# Designing a minibinder for an Actinokineospora ACT domain-containing protein

The target was an ACT domain-containing protein from Actinokineospora, possibly a single domain of it.

Target sequence: MTDPGPLRVLVTVDDDGMGRLPDLVADLRAVGLSVDAVLEHVGVVTGSIDPAGVAGVRAVLGVEGIELERSDWGF

Starting binder: MSEEEIERELRRIRRLVTYFERRIHALIAAEDKEELRQFIELMEGILERLDSLGEEEMSPSLRDMLRDLRRRARRLKRRAEEALEEAENQ

A model of the two together, with the target as the first chain:
Amino acid sequence: MTDPGPLRVLVTVDDDGMGRLPDLVADLRAVGLSVDAVLEHVGVVTGSIDPAGVAGVRAVLGVEGIELERSDWGF
Amino acid sequence: MSEEEIERELRRIRRLVTYFERRIHALIAAEDKEELRQFIELMEGILERLDSLGEEEMSPSLRDMLRDLRRRARRLKRRAEEALEEAENQ
Repeated sequence: MTDPGPLRVLVTVDDDGMGRLPDLVADLRAVGLSVDAVLEHVGVVTGSIDPAGVAGVRAVLGVEGIELERSDWGF
Repeated sequence: MSEEEIERELRRIRRLVTYFERRIHALIAAEDKEELRQFIELMEGILERLDSLGEEEMSPSLRDMLRDLRRRARRLKRRAEEALEEAENQ
């Protein structure tokens, strides 16, 4: 089954990423993340991205992880 | 949804809840109303996700994990709500 459209995601940031947050957000945008919000004290960037871009997000220095947020897609 | 898929989702949510529990004190101390509102929305989303998984269809161990995560996410949400109320009264 083909999944349509971008995924809503939540990107968590490690301690190194917290120290460079503006640059990290710019890097996330460069790999295709459409940023909705930056929770700078929690260390979370929310937004949407095409599934093909998820690996790029994981490669950004300072990213702890990427998780689906509020996904309602079925399998 | 297979039981394996449910377990995988609960483990993902557990990573997020654990991550947020480590950082919530910084959020509260900052007293940033907009970030608090955004965090509350995230907790509401996690709680909706947990409710969508169907507790009645799980093994006892997965049900215990889900109930623990729901309890922890509710606590995170309440702490953020109390902080938001305090910040709004300044």

Nothing here was measured; all structures and outcomes are computed predictions.

Round 1. R23L with L42T was predicted to leave the binder holding the target far less tightly than the starting design, the first incumbent. On binder helix 1, Arg23 had hydrogen-bonded to the backbone of target Val13 and Val42, formed a salt bridge with Asp15, and rested against Met18 and Val42. On helix 2, Leu42 had met target Leu10. Leucine cannot make arginine's polar bonds, but the variant could not be placed reliably, so its contacts were unknown.

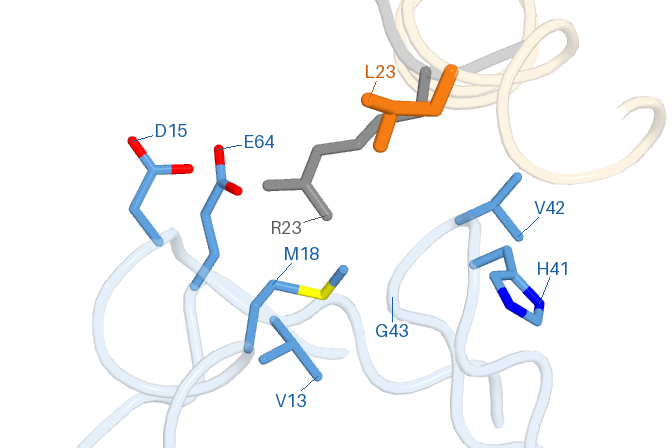
R23L near target Val13, Asp15, Met18 and Val42, with the old side chain gray, the new one orange and target residues blue. Here and below, any dashes link polar atoms that lie close in one sampled model; the discussion ignores those that don't recur across predictions.

Round 2. When F20Y and L42T went in, predicted affinity fell sharply. Binder Phe20, on helix 1, had nestled against target Val42 and Val44, a greasy patch that might not welcome a hydroxyl. Again no trustworthy placement emerged. Since both rounds included L42T, that swap could have been behind both losses.

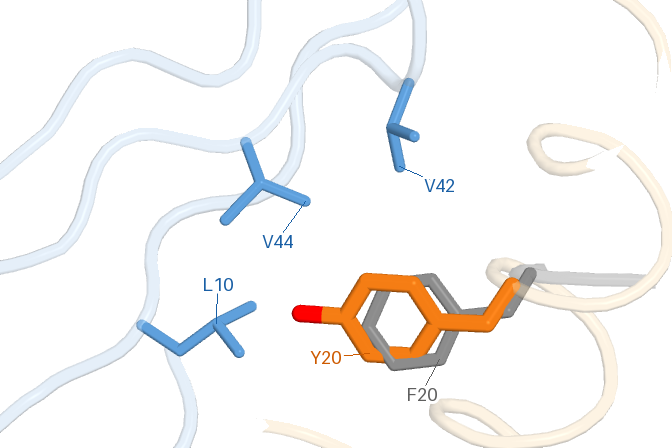
F20Y laid onto the earlier design's pose, beside target Leu10, Val42 and Val44.

Round 3. R12F with R22Y gave a binder computed to be looser than the incumbent. On helix 1, Phe12 lay against target Glu67 as Arg12 had, but Tyr22 only grazed target Asp15, whereas Arg22 had formed a salt bridge with Glu64. Binder Leu16 also lost touch with target Glu67. Removing positive charges beside this acidic stretch plausibly hurt.

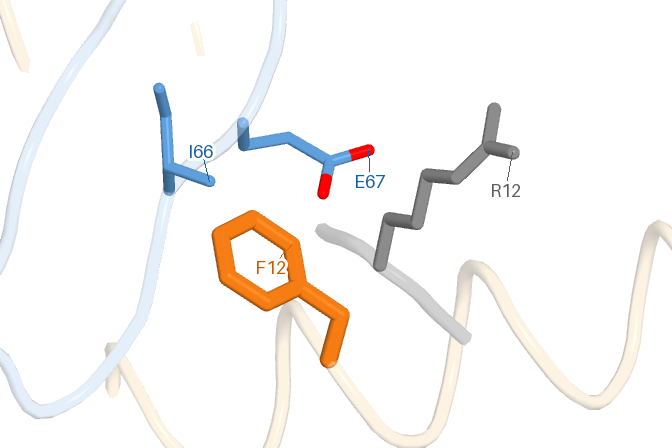
R12F beside target Ile66 and Glu67.

Round 4. Once E9H and Y19H were made, the binder was expected to grip more tightly, and it became the incumbent. Both lay on helix 1, where position 9 had no steady target contact before or after. His19 kept tyrosine's contact with target Thr12 and its hydrogen bonds to the backbone of Val42 and Gly43. It gave up the Val13 bond but hydrogen-bonded to Glu64, which tyrosine had merely leaned on. The smaller, more polar ring may have suited that carboxylate better.

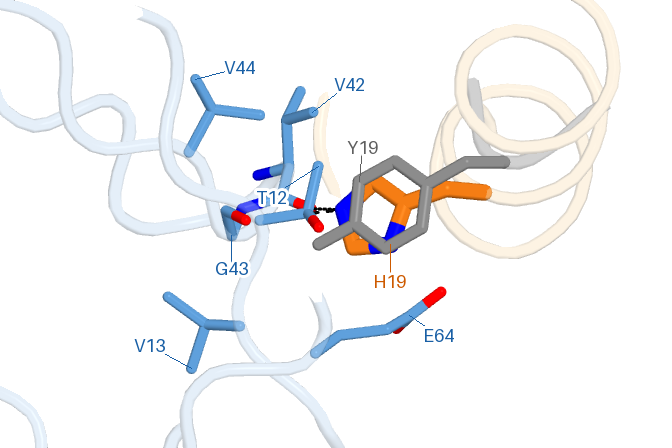
Y19H among target Thr12, Val13, Val42, Gly43 and Glu64.

Round 5. With R23M and A30Y, modelled binding deteriorated greatly relative to the new incumbent. Binder Met23 still reached target Val42 but lost arginine's links to Val13, Asp15 and Met18. Farther along helix 1, Tyr30 touched target His41 as alanine had. The contacts pointed toward position 23, since methionine's side chain cannot donate a hydrogen bond.

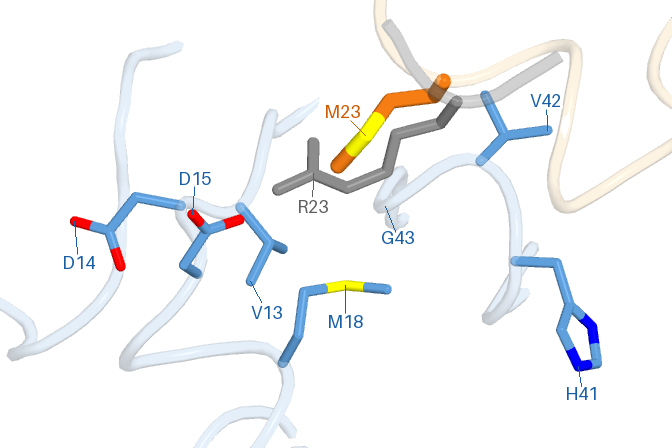
R23M near target Val13, Asp15, Met18 and Val42.

Round 6. L27A with A30L was predicted to leave the binder attached less tightly. Leu27, on helix 1, had covered target Val42, while the shorter alanine only skimmed His41 and Val42. Binder Leu30 kept the contact with target His41, and binder Glu35 gained one with Val42, but moving the bulk along the helix apparently did not pay.

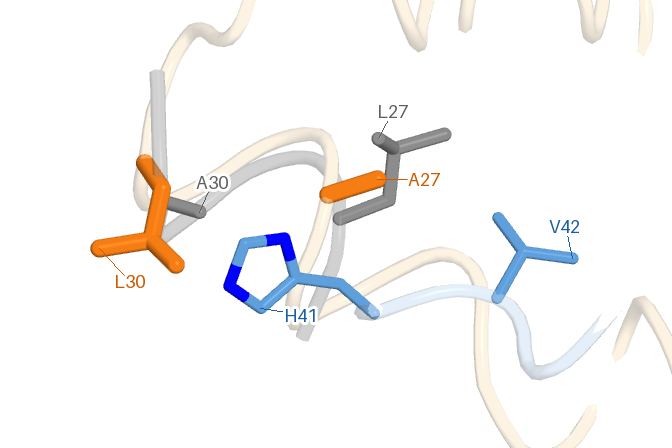
L27A and A30L beside target His41 and Val42.

Round 7. When H19Y and E35G went in, computed affinity fell steeply. Glu35, on binder helix 2, had lain against target Leu39 and His41, hydrogen-bonding to the His41 side chain and the loop backbone from Glu40 to Val42. Glycine only brushed Val42, so an anchor was probably lost. Binder Tyr19 also traded the bond to target Glu64 for one to Val13, and contacts shifted elsewhere, with binder Leu42 moving from target Leu10 to Leu39.

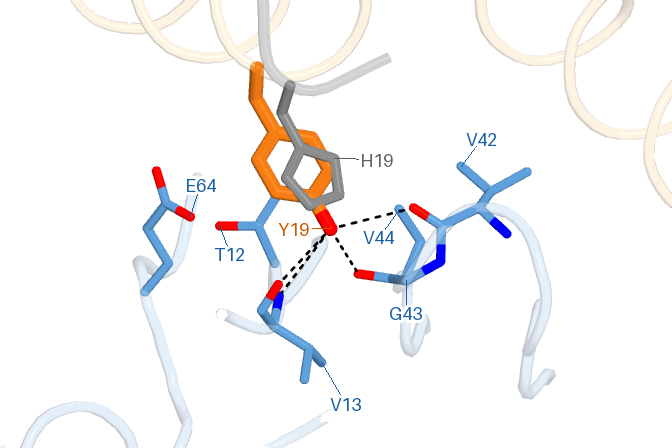
H19Y among target Thr12, Val13, Val42, Gly43 and Glu64.

Round 8. R23V with Q38E gave a binder predicted to be far looser. Of arginine's partners, binder Val23 retained only target Val42, while Glu38 on helix 2 met target Leu39 as glutamine had. Binder His19 lost its hold on target Thr12 and Gly43, and binder Arg22 its salt bridge with Glu64, suggesting that helix 1 sat less well.

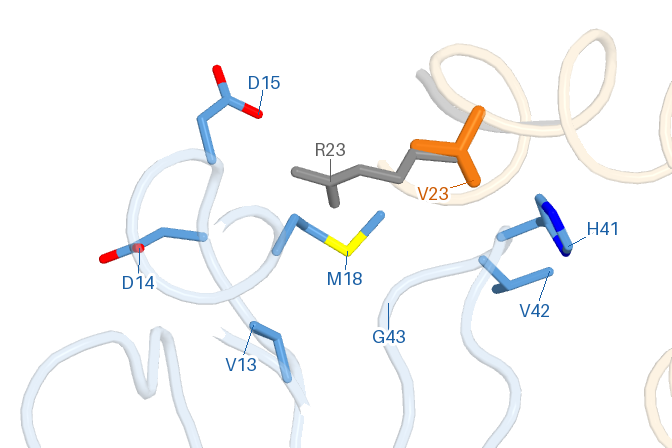
R23V near target Val13, Asp15, Met18 and Val42.

Round 9. Once L16Y and A26G were made on helix 1, the modelled grip loosened. Tyr16 kept leucine's contact with target Glu67 and added a hydrogen bond, and binder Arg12 gained a salt bridge there. Position 26 scarcely reached target His41 either way. These contacts did not explain the loss, though glycine tends to destabilize helices.

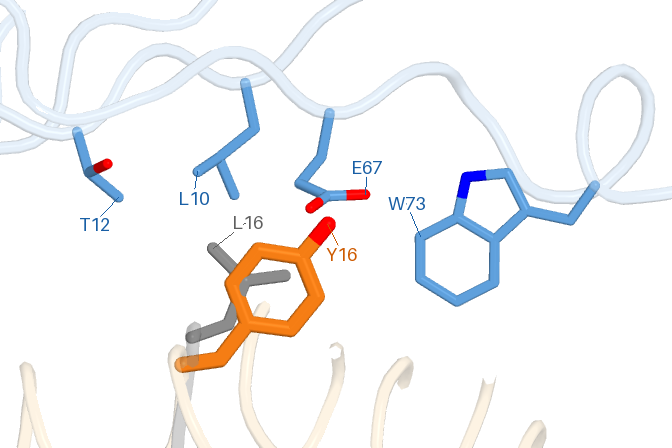
L16Y beside target Leu10, Thr12, Glu67 and Trp73.

Round 10. With H19Y and E57R, predicted binding deteriorated. Binder Tyr19 again bonded to the backbone of target Val13 at the expense of the Glu64 hydrogen bond. Position 57, in a binder loop, had no steady target contact in either form. Because His9 remained, this supported His19 as the useful swap of round 4, although E57R prevented a clean test.

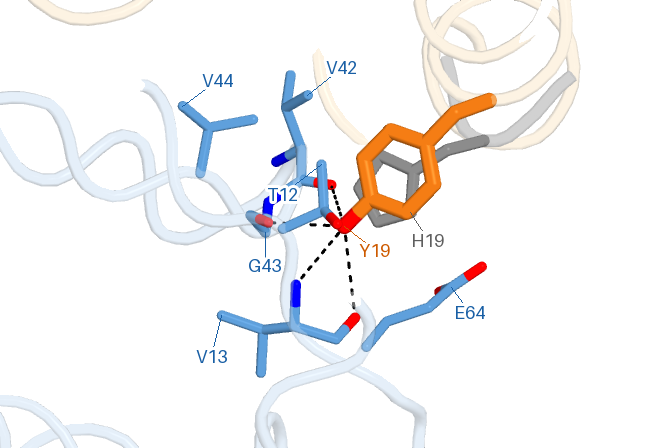
H19Y with target Thr12, Val13, Val42, Gly43 and Glu64.

Round 11. R23Q with L27Q was expected to leave the binder holding on far less tightly. Binder Gln23 touched only target Val42, and Gln27 replaced leucine's packing there with glancing contacts to Leu39, His41 and Val42. Glutamine can donate hydrogen bonds, but it is neutral and shorter than arginine, so polarity alone may not have sufficed at position 23.

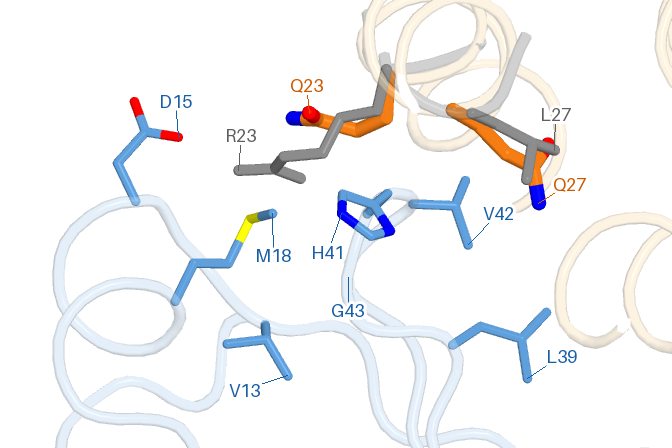
R23Q and L27Q near target Val13, Asp15, Leu39, His41 and Val42.

Round 12. When L27A and E35L went in, predicted affinity dropped heavily. Binder Ala27 again hardly reached the target. Leu35 fitted against target Leu39, His41 and Val42 but made none of glutamate's hydrogen bonds, and binder Arg23 left target Val13 and Asp15 for the His41 backbone. The loss exceeded that of round 6, which shared L27A, suggesting that nonpolar contact could not replace Glu35's bonds.

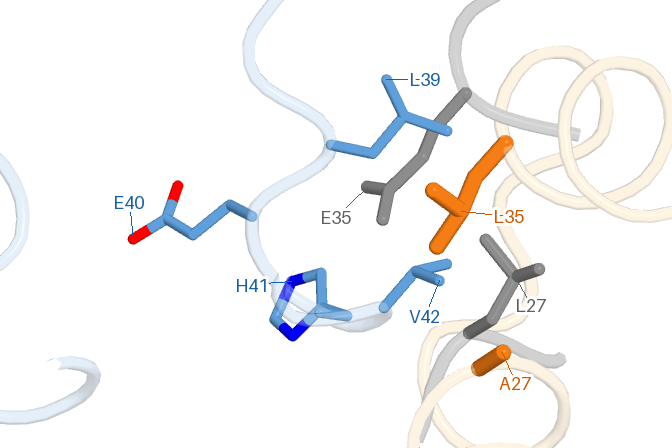
E35L and L27A beside target Leu39, Glu40, His41 and Val42.

Round 13. M1L with L16R gave a binder computed to be looser than the incumbent. The binder's first residue lost a faint contact with target Gly74, and Arg16 exchanged leucine's packing against target Glu67 for a salt bridge. As in round 9, a new polar bond came without a gain, perhaps because this position preferred an aliphatic side chain.

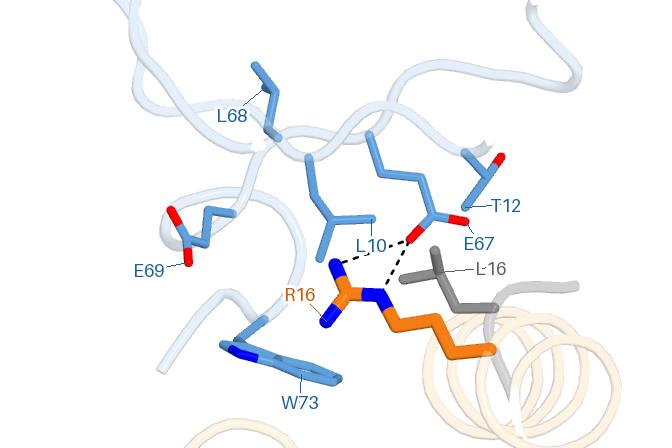
L16R near target Leu10, Thr12, Glu67 and Trp73.

Round 14. Once L16N and L42R were made, the binder was predicted to grip more loosely. Asn16 gave up leucine's packing, only grazing target Leu10, Thr12 and Glu67. Arg42 kept target Leu10, reached Thr46 and formed a salt bridge with Glu69, but came close to target Arg8. Repulsion there, or poorer packing at position 16, may have outweighed the contacts gained here and elsewhere.

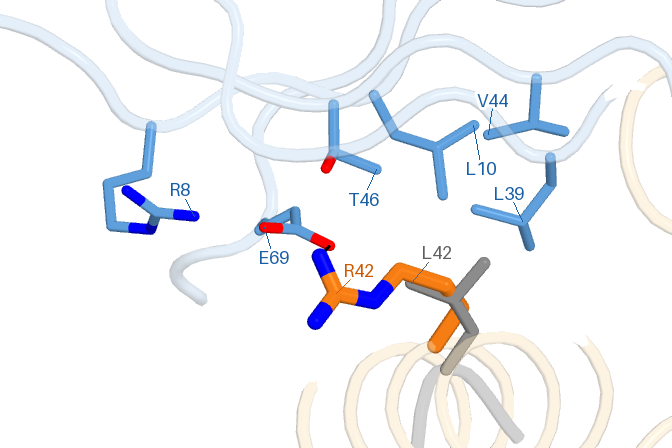
L42R among target Arg8, Leu10, Thr46 and Glu69.

Round 15. With R12G and L42V, predicted binding improved, and this variant became the incumbent. Gly12 retained little of arginine's contact with target Glu67, while binder Val42 still met target Leu10. Binder Phe39 gained contact with target Leu39, and binder Arg49 with target Arg70. Binder Arg23 left target Val13, Asp15 and Met18 and bonded to the His41 backbone, so its salt bridge appeared dispensable. Smaller side chains may have let the helices settle differently, but neither swap was tested alone.

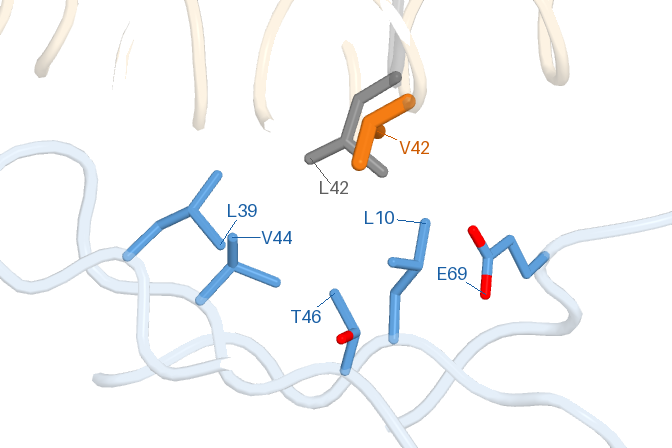
L42V near target Leu10, Leu39, Val44 and Thr46.

Round 16. A30I with S52D was predicted to leave the binder holding about as tightly, and the incumbent stayed. Ile30 rested on target His41 as alanine had, and Asp52 on helix 2 just brushed target Ser71, where serine had made no steady contact. Neither seemed to add much.

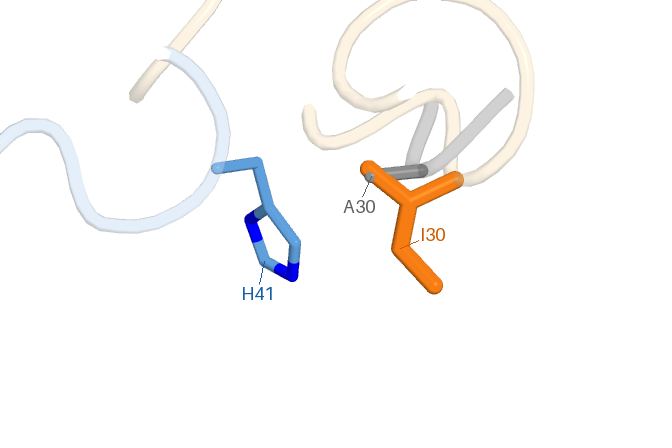
A30I beside target His41.

The best design was that of round 15, carrying E9H, R12G, Y19H and L42V. It was predicted to bind far better than the start, with a confidently modelled interface.

Final binder: MSEEEIERHLRGIRRLVTHFERRIHALIAAEDKEELRQFIEVMEGILERLDSLGEEEMSPSLRDMLRDLRRRARRLKRRAEEALEEAENQ

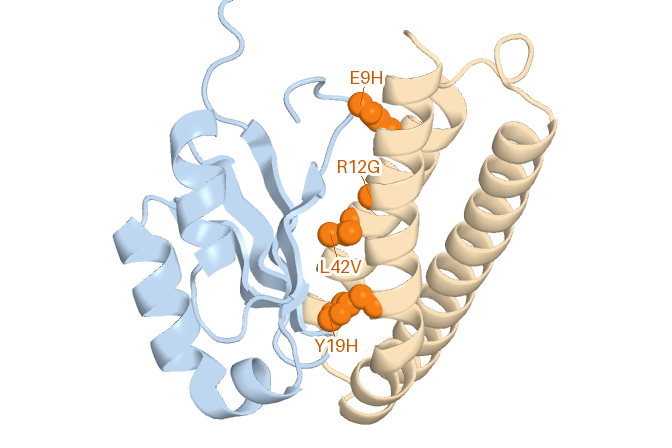
The whole final complex, with the target pale blue, the binder pale orange and side chains that differ from the start as orange spheres.

The predictions favored a binder that hydrogen-bonded to the target's Glu40 to Gly43 loop, using histidine at 19, which also reached target Glu64, a long cationic donor in Arg23, and a carboxylate in Glu35. Around these they favored nonpolar packing: binder Phe20 and Phe39 over target Leu39, Val42 and Val44, and aliphatic residues at binder positions 16 and 42 against target Leu10. At the edges of the final model, binder Arg15 and Arg22 paired with target Glu67 and Glu64, binder Arg49 bonded to the backbone of target Leu68 and Arg70, and binder Met1 and His9 lay against target Trp73.

Because swaps came in pairs, each warning remained an inference. The predictions most disfavored replacing binder Arg23 or Glu35. They also went against designs that removed Arg22, shrank Leu27, or put polar side chains at 16, 27 or 42, and showed no benefit from extra bulk at 30.